# Editing an antibody Fv against a DUF4325 protein

The target is the DUF4325 domain-containing protein from Methanosphaera sp. rholeuAM74.

Target sequence: MTIELKIVNYLDEYLISDKMAIALFNQIKNISDEKIIFDFTDVKHITPDFATQYVFIRENMAKNIEEINLTEEQKAIFMIAKIEL

Starting Fv, with its heavy (HC) and light (LC) chains each numbered sequentially: VH: EVQLQESGPSLVKPSQTLSLTCSVTGDSISISLLSWIRKFPGNKLEYMGYITKTGITDYHPSLKSRISITRDTSKNQHYLQLSSVTTEDTATYYCANGDGEYWGEGTLVTVSA VL: DIVLTQSPATLSVTPGDSVSLSCRASQSISSNLHWYQQKSHESPRLLIKYASTLVSGIPSRFSGSGSGTDFTLSINSVETEDFGMYFCQQTYSSLFTFGGGTKLEIK

Predicted starting complex, target first:
Amino acid sequence: MTIELKIVNYLDEYLISDKMAIALFNQIKNISDEKIIFDFTDVKHITPDFATQYVFIRENMAKNIEEINLTEEQKAIFMIAKIEL
Amino acid sequence: EVQLQESGPSLVKPSQTLSLTCSVTGDSISISLLSWIRKFPGNKLEYMGYITKTGITDYHPSLKSRISITRDTSKNQHYLQLSSVTTEDTATYYCANGDGEYWGEGTLVTVSA
Amino acid sequence: DIVLTQSPATLSVTPGDSVSLSCRASQSISSNLHWYQQKSHESPRLLIKYASTLVSGIPSRFSGSGSGTDFTLSINSVETEDFGMYFCQQTYSSLFTFGGGTKLEIK
Repeated sequence: MTIELKIVNYLDEYLISDKMAIALFNQIKNISDEKIIFDFTDVKHITPDFATQYVFIRENMAKNIEEINLTEEQKAIFMIAKIEL
Repeated sequence: EVQLQESGPSLVKPSQTLSLTCSVTGDSISISLLSWIRKFPGNKLEYMGYITKTGITDYHPSLKSRISITRDTSKNQHYLQLSSVTTEDTATYYCANGDGEYWGEGTLVTVSA
Repeated sequence: DIVLTQSPATLSVTPGDSVSLSCRASQSISSNLHWYQQKSHESPRLLIKYASTLVSGIPSRFSGSGSGTDFTLSINSVETEDFGMYFCQQTYSSLFTFGGGTKLEIK
């Protein structure tokens, strides 16, 4: 089963700290769905600190995590974070 | 349009707790990340910390032991508490939204015996 | 901490002059650099976001450039209302630090 979650409802329009990435994944850790889609609609800013922690946690989870509605800038920030793991 | 307004006492004695309120009003008044910033005599700006829409906070390392930022979503109010103040905490205190397009008018707080 | 160093500390000009204000970051911040104006007894006013994007309602004589570590705010043909303090701010890391400011004053 798949669940779609809008990021701004769990965090904020400004994704600025590693603490926020940790909090996101703590909130969803008990969701039974096999696939989670994070919807980044209305996200205004993502820092490298957030992106690095987010990617680290995601790559160490068993769940299938997909991101949708990222801007090209946001895709680049996450891509850089993944390369730098 | 969003408006921010700081309120609280303008004079605080050393060792007391400085307490300020930021009131948010206007259209689409749900403020996402809200920041507290202060300007010292001599025009130096210091970012003190933030609170997110969902209550996640982070603080300037030099302030972590004595700062608290909280909010009451039902009142559209955000609060700053700074404990154990000294004269070095004399500054104009601002609240601002996450992208810095909206700032309060600022409130001067003087810490004096 | 990301340190932003602004120069010069004070810039004295005559109305009609064109000027450039510098902000240098202690590490690369990509384009996560914003410029504010603050006049006496007023709150900071956002002028430029993300190094080069002019904020709606700001006069077109203001412009920003740079990326990485070196950033410039330019004012083409300074007007009397432009005198005051100018600050840069970074939002690359969660500690959103400010530069020390440049005072733009009448010569």

Every structure and binding outcome here comes from computation, not from experiment.

1. The first round changes HC Y to K at position 50 and HC G to A at position 98. The tyrosine rests on target I16 and hydrogen-bonds to target S17, while the glycine grazes target Y14. According to the prediction, the pair makes the binder far worse at holding the target, and it is dropped. Alanine packs against Y14, but lysine loses the S17 bond, and HC L33 loses its backbone bond to target D12. Either edit could be disturbing the heavy chain's fit.

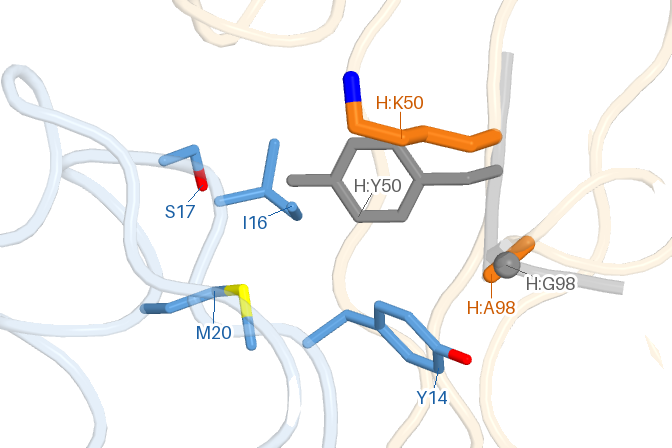
HC Y to K at position 50 and G to A at position 98, with old side chains gray, new ones orange, and target Y14, I16, S17 and M20 blue. Here and below, any dashes link polar atoms that lie close in one sampled model; the text counts only contacts that most of the models share.

2. Next come HC K to Y at position 53 and HC G to K at position 98. HC K53 hydrogen-bonds to target D12 and the target V8 backbone; the glycine lies at the edge of target Y14. In the model, this seems to hurt binding badly, so neither edit stays. No reliable complex emerges, leaving no contacts to interpret.

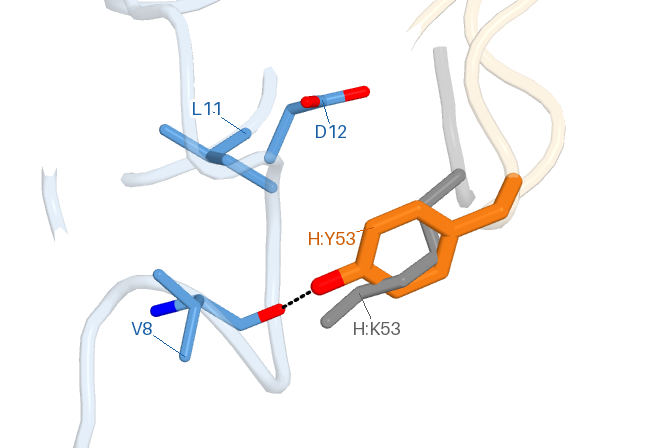
HC K to Y at position 53, with target V8, L11 and D12.

3. This round changes LC Y to L at position 50 and LC F to N at position 96. The tyrosine packs against and hydrogen-bonds to target H45; the phenylalanine meets target I16. The computed result is a regression from the running best. Leucine keeps only the packing, asparagine makes no lasting contact, and LC T91 loses its H45 bonds. Both patches probably suffer.

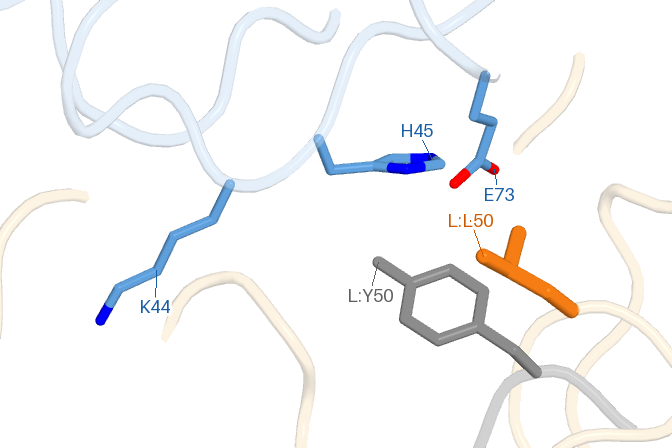
LC Y to L at position 50, with target K44, H45 and E73.

4. HC G to V at position 98, beside target Y14, accompanies LC F to K at position 96, against target I16. The binder is predicted to hold the target far less well, and both are discarded. Valine packs against Y14 while HC L33 stops doing so, and lysine finds no stable partner. The added bulk may simply displace an existing contact.

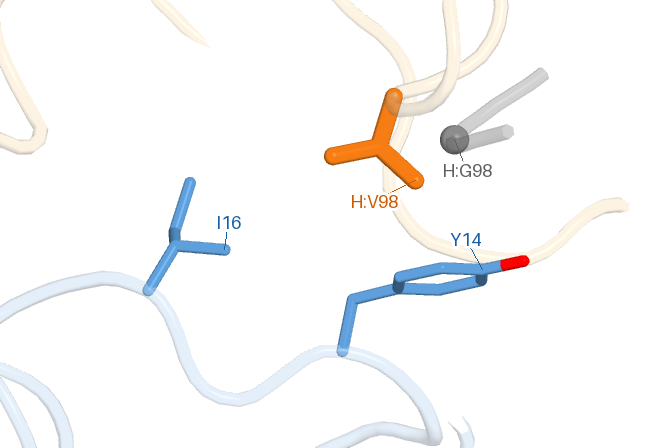
HC G to V at position 98, with target Y14 and I16.

5. The edits are HC T to N at position 54 and LC Y to I at position 50. The threonine lies against target Y10 and L11, bonding to both backbones, and the tyrosine engages target H45. Modelled binding appears to suffer, so the starting design stands. Asparagine retains just the Y10 bond and L11 packing, and isoleucine loses H45. Either loss could account for the decline.

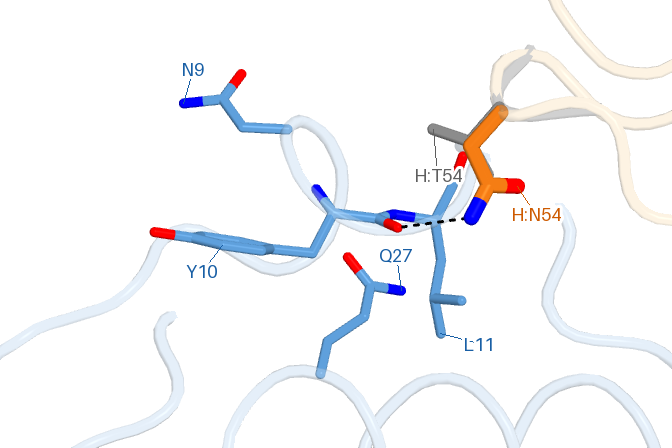
HC T to N at position 54, with target Y10 and L11.

6. Now HC T to D at position 54 joins LC T to E at position 91. The first threonine bonds to target Y10 and L11, the second to target H45. The prediction falls below the running best. Aspartate only skims its neighbours, glutamate keeps H45 but without the backbone bond, and HC I56 leaves target A23. Thinner contact at both sites is a plausible cause.

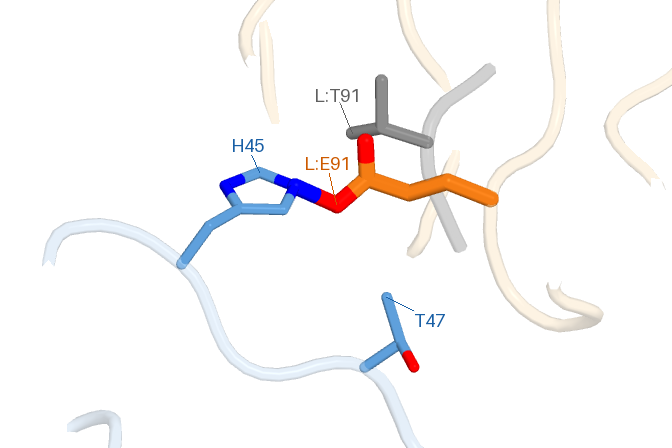
LC T to E at position 91, with target H45 and T47.

7. This round makes HC T to V at position 52 and HC K to S at position 53. The threonine sits against target D12 and M20; the lysine bonds to target V8 and D12. The predicted hold is about the same, and the pair is not kept. Valine, similar in shape to threonine, preserves the packing. Serine adds a bond to D12, perhaps offsetting the bonds lost here and at HC T54.

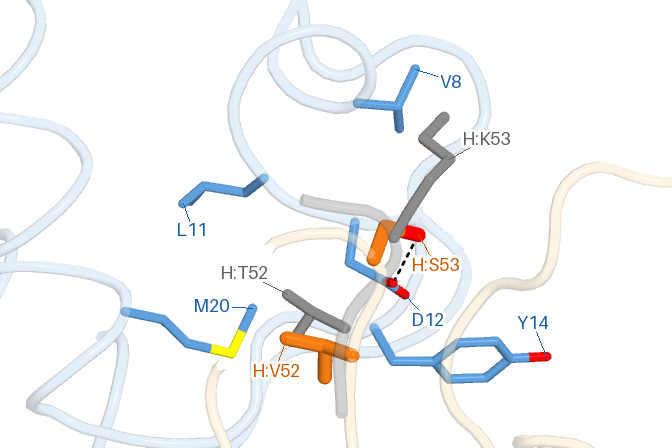
HC T to V at position 52 and K to S at position 53, with target V8, D12 and M20.

8. LC T to L at position 91 comes with LC S to N at position 93. The threonine bonds to and packs against target H45, and the serine brushes target D49. The pair looks binding-neutral in the model and is set aside. Leucine keeps only the backbone bond to H45, and asparagine stays peripheral, suggesting that neither original side chain contributes much.

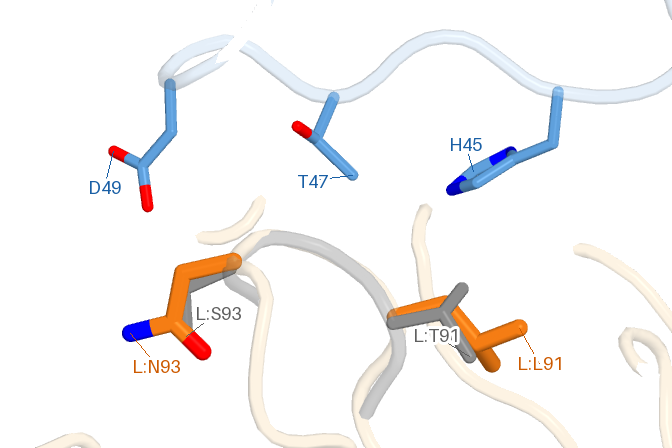
LC T to L at position 91 and S to N at position 93, with target H45, T47 and D49.

9. Next are HC T to M at position 52, against target D12 and M20, and HC D to E at position 99, which packs against and bonds to target Y14. The calculation gives a large regression from the running best. Both keep their partners, and glutamate gains a salt bridge to target K44. However, HC L33, K53 and T54 lose bonds to target D12, V8 and Y10 respectively, as though the longer side chains push the loops out of position.

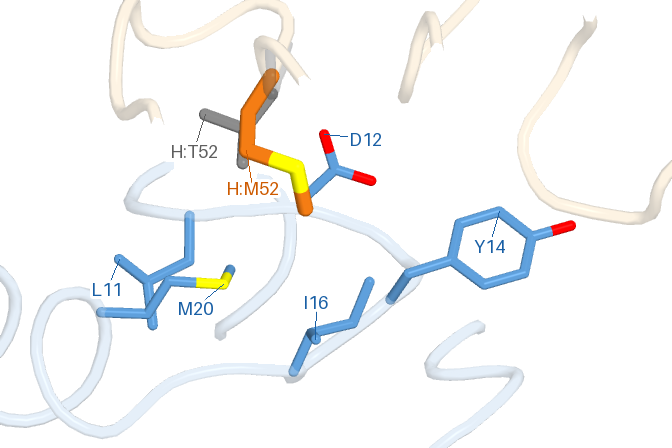
HC T to M at position 52, with target D12, I16 and M20.

10. The round pairs HC D to G at position 99 with LC N to D at position 32. The old aspartate engages target Y14, while the asparagine scarcely reaches target H45. The prediction has the binder holding better, and this becomes the running best. Glycine bonds to Y14 through its backbone, which may allow an easier fit. Yet LC D32 sits near the like-charged target E73, and LC S94 loosens from target S17 and D49, so the contacts do not readily explain the gain.

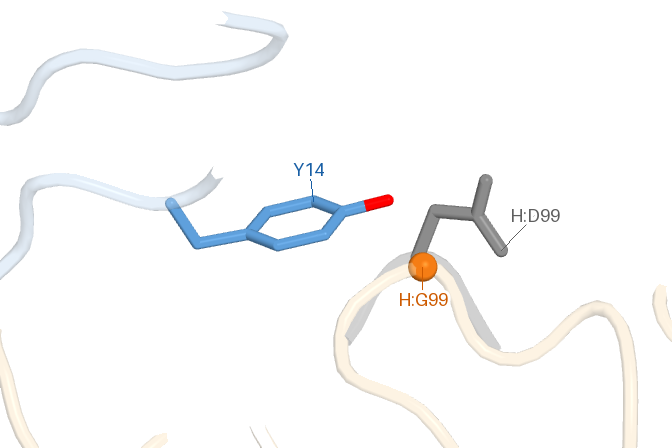
HC D to G at position 99, with target Y14.

11. On that design come HC G to E at position 98 and LC S to R at position 94. The glycine grazes target Y14, and the serine now only brushes target I16 and D49. Predicted binding drops sharply, and both are discarded. Arginine recovers contact with target S17 and D49, and glutamate packs against Y14 and I16. But HC L33 and G99 lose their Y14 interactions, which suggests crowding.

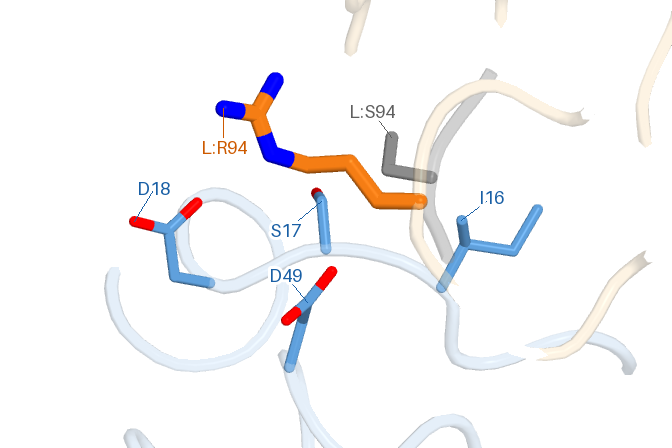
LC S to R at position 94, with target I16, S17, D18 and D49.

12. HC G to L at position 98 and HC E to D at position 101 both replace residues that lightly touch target Y14. The modelled result lands far behind the running best. Leucine packs against target Y14 and I16, aspartate has no lasting contact, and the HC G99 bond to Y14 disappears again. Size at HC position 98 seems to matter more than polarity.

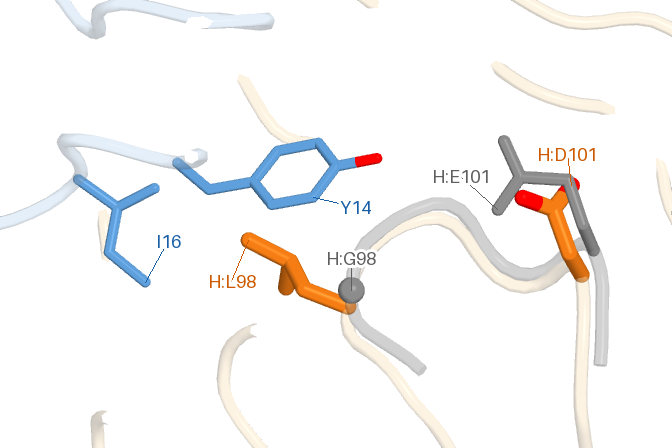
HC G to L at position 98 and E to D at position 101, with target Y14 and I16.

13. Here the edits are HC T to I at position 54, which bonds to the target Y10 and L11 backbones, and HC T to S at position 57, whose backbone bonds to target K19. The binder is predicted to hold better, and both carry forward. Isoleucine keeps only the L11 packing, serine hardly meets K19, and HC K53 gains packing against target D12. With hydrogen bonds lost, the contacts leave this improvement unexplained.

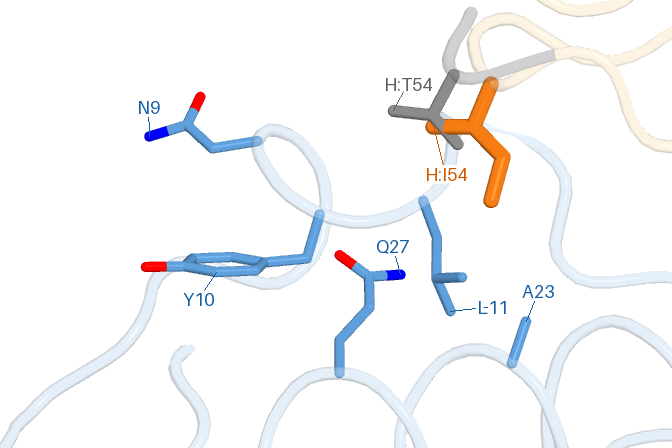
HC T to I at position 54, with target Y10, L11 and A23.

14. HC I to T at position 54 is paired with LC F to R at position 96. The isoleucine rests on target L11 and the phenylalanine on target I16. The model suggests this helps binding, giving a new running best. Threonine regains its bonds to target Y10 and L11, arginine only skims target Y14 and I16, and HC K53 forms a salt bridge with target E13. The heavy chain may be seated better, though neither edit can take the credit alone.

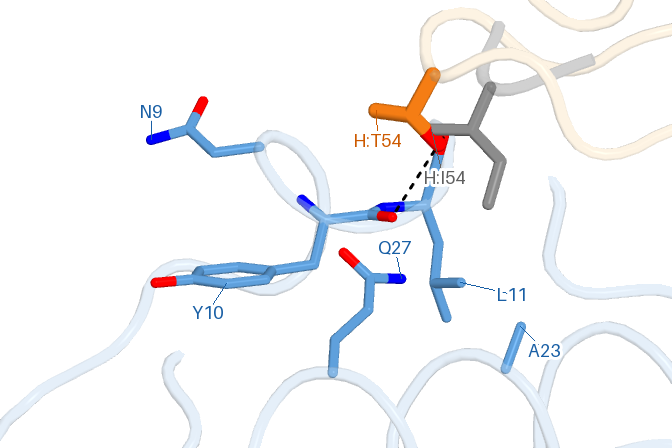
HC I to T at position 54, with target Y10, L11 and A23.

15. This round changes HC K to H at position 53 and LC S to H at position 94. The lysine engages target D12 and E13; the serine now packs against target S17 and bonds to target D49. The computed outcome is a steep regression from the running best. HC H53 gains bonds to the target V8 and L11 backbones but loses the salt bridge, while LC H94 gains target I16 but loses its backbone bond to D49. The losses presumably outweigh the gains.

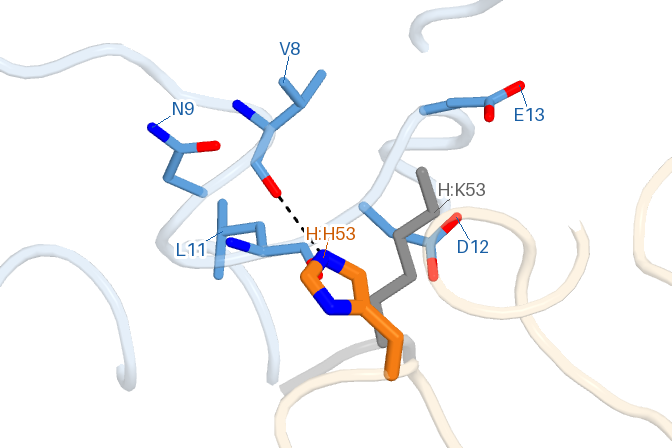
HC K to H at position 53, with target V8, L11, D12 and E13.

The best design is that of round 14, predicted to bind far better than the start. It carries HC S57, HC G99, LC D32 and LC R96.

Final sequence: VH: EVQLQESGPSLVKPSQTLSLTCSVTGDSISISLLSWIRKFPGNKLEYMGYITKTGISDYHPSLKSRISITRDTSKNQHYLQLSSVTTEDTATYYCANGGGEYWGEGTLVTVSA VL: DIVLTQSPATLSVTPGDSVSLSCRASQSISSDLHWYQQKSHESPRLLIKYASTLVSGIPSRFSGSGSGTDFTLSINSVETEDFGMYFCQQTYSSLRTFGGGTKLEIK

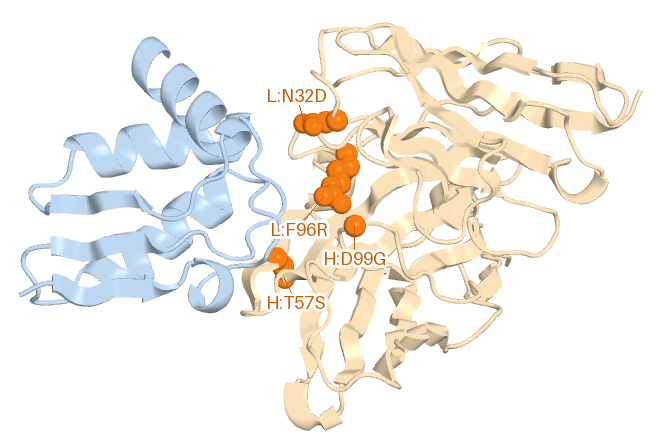
The final complex, with the target pale blue, the binder pale orange and side chains that differ from the start as orange spheres.

The predictions favor a heavy chain fitted closely along target Y10 to M20. Hydrophobic HC L33 and aromatic HC Y50 cover target Y14, I16 and M20 between them. Compact threonine or valine suits HC position 52, and positive HC K53 pairs with target E13. HC T54 offers a hydroxyl to the target backbone, although isoleucine also appears in an improved design. On the light chain, the predictions favor aromatic LC Y50 against target H45 and small, polar LC S94 at target D49, while LC Y92, never edited, covers target P48.

Near target Y14, they favor glycine at HC positions 98 and 99. Above all, avoid a side chain at HC position 98: every design with one is predicted to fare far worse. Because edits always come in pairs, these preferences remain inferences, but added contacts repeatedly fail to pay when they come with the loss of the heavy chain's existing hydrogen bonds.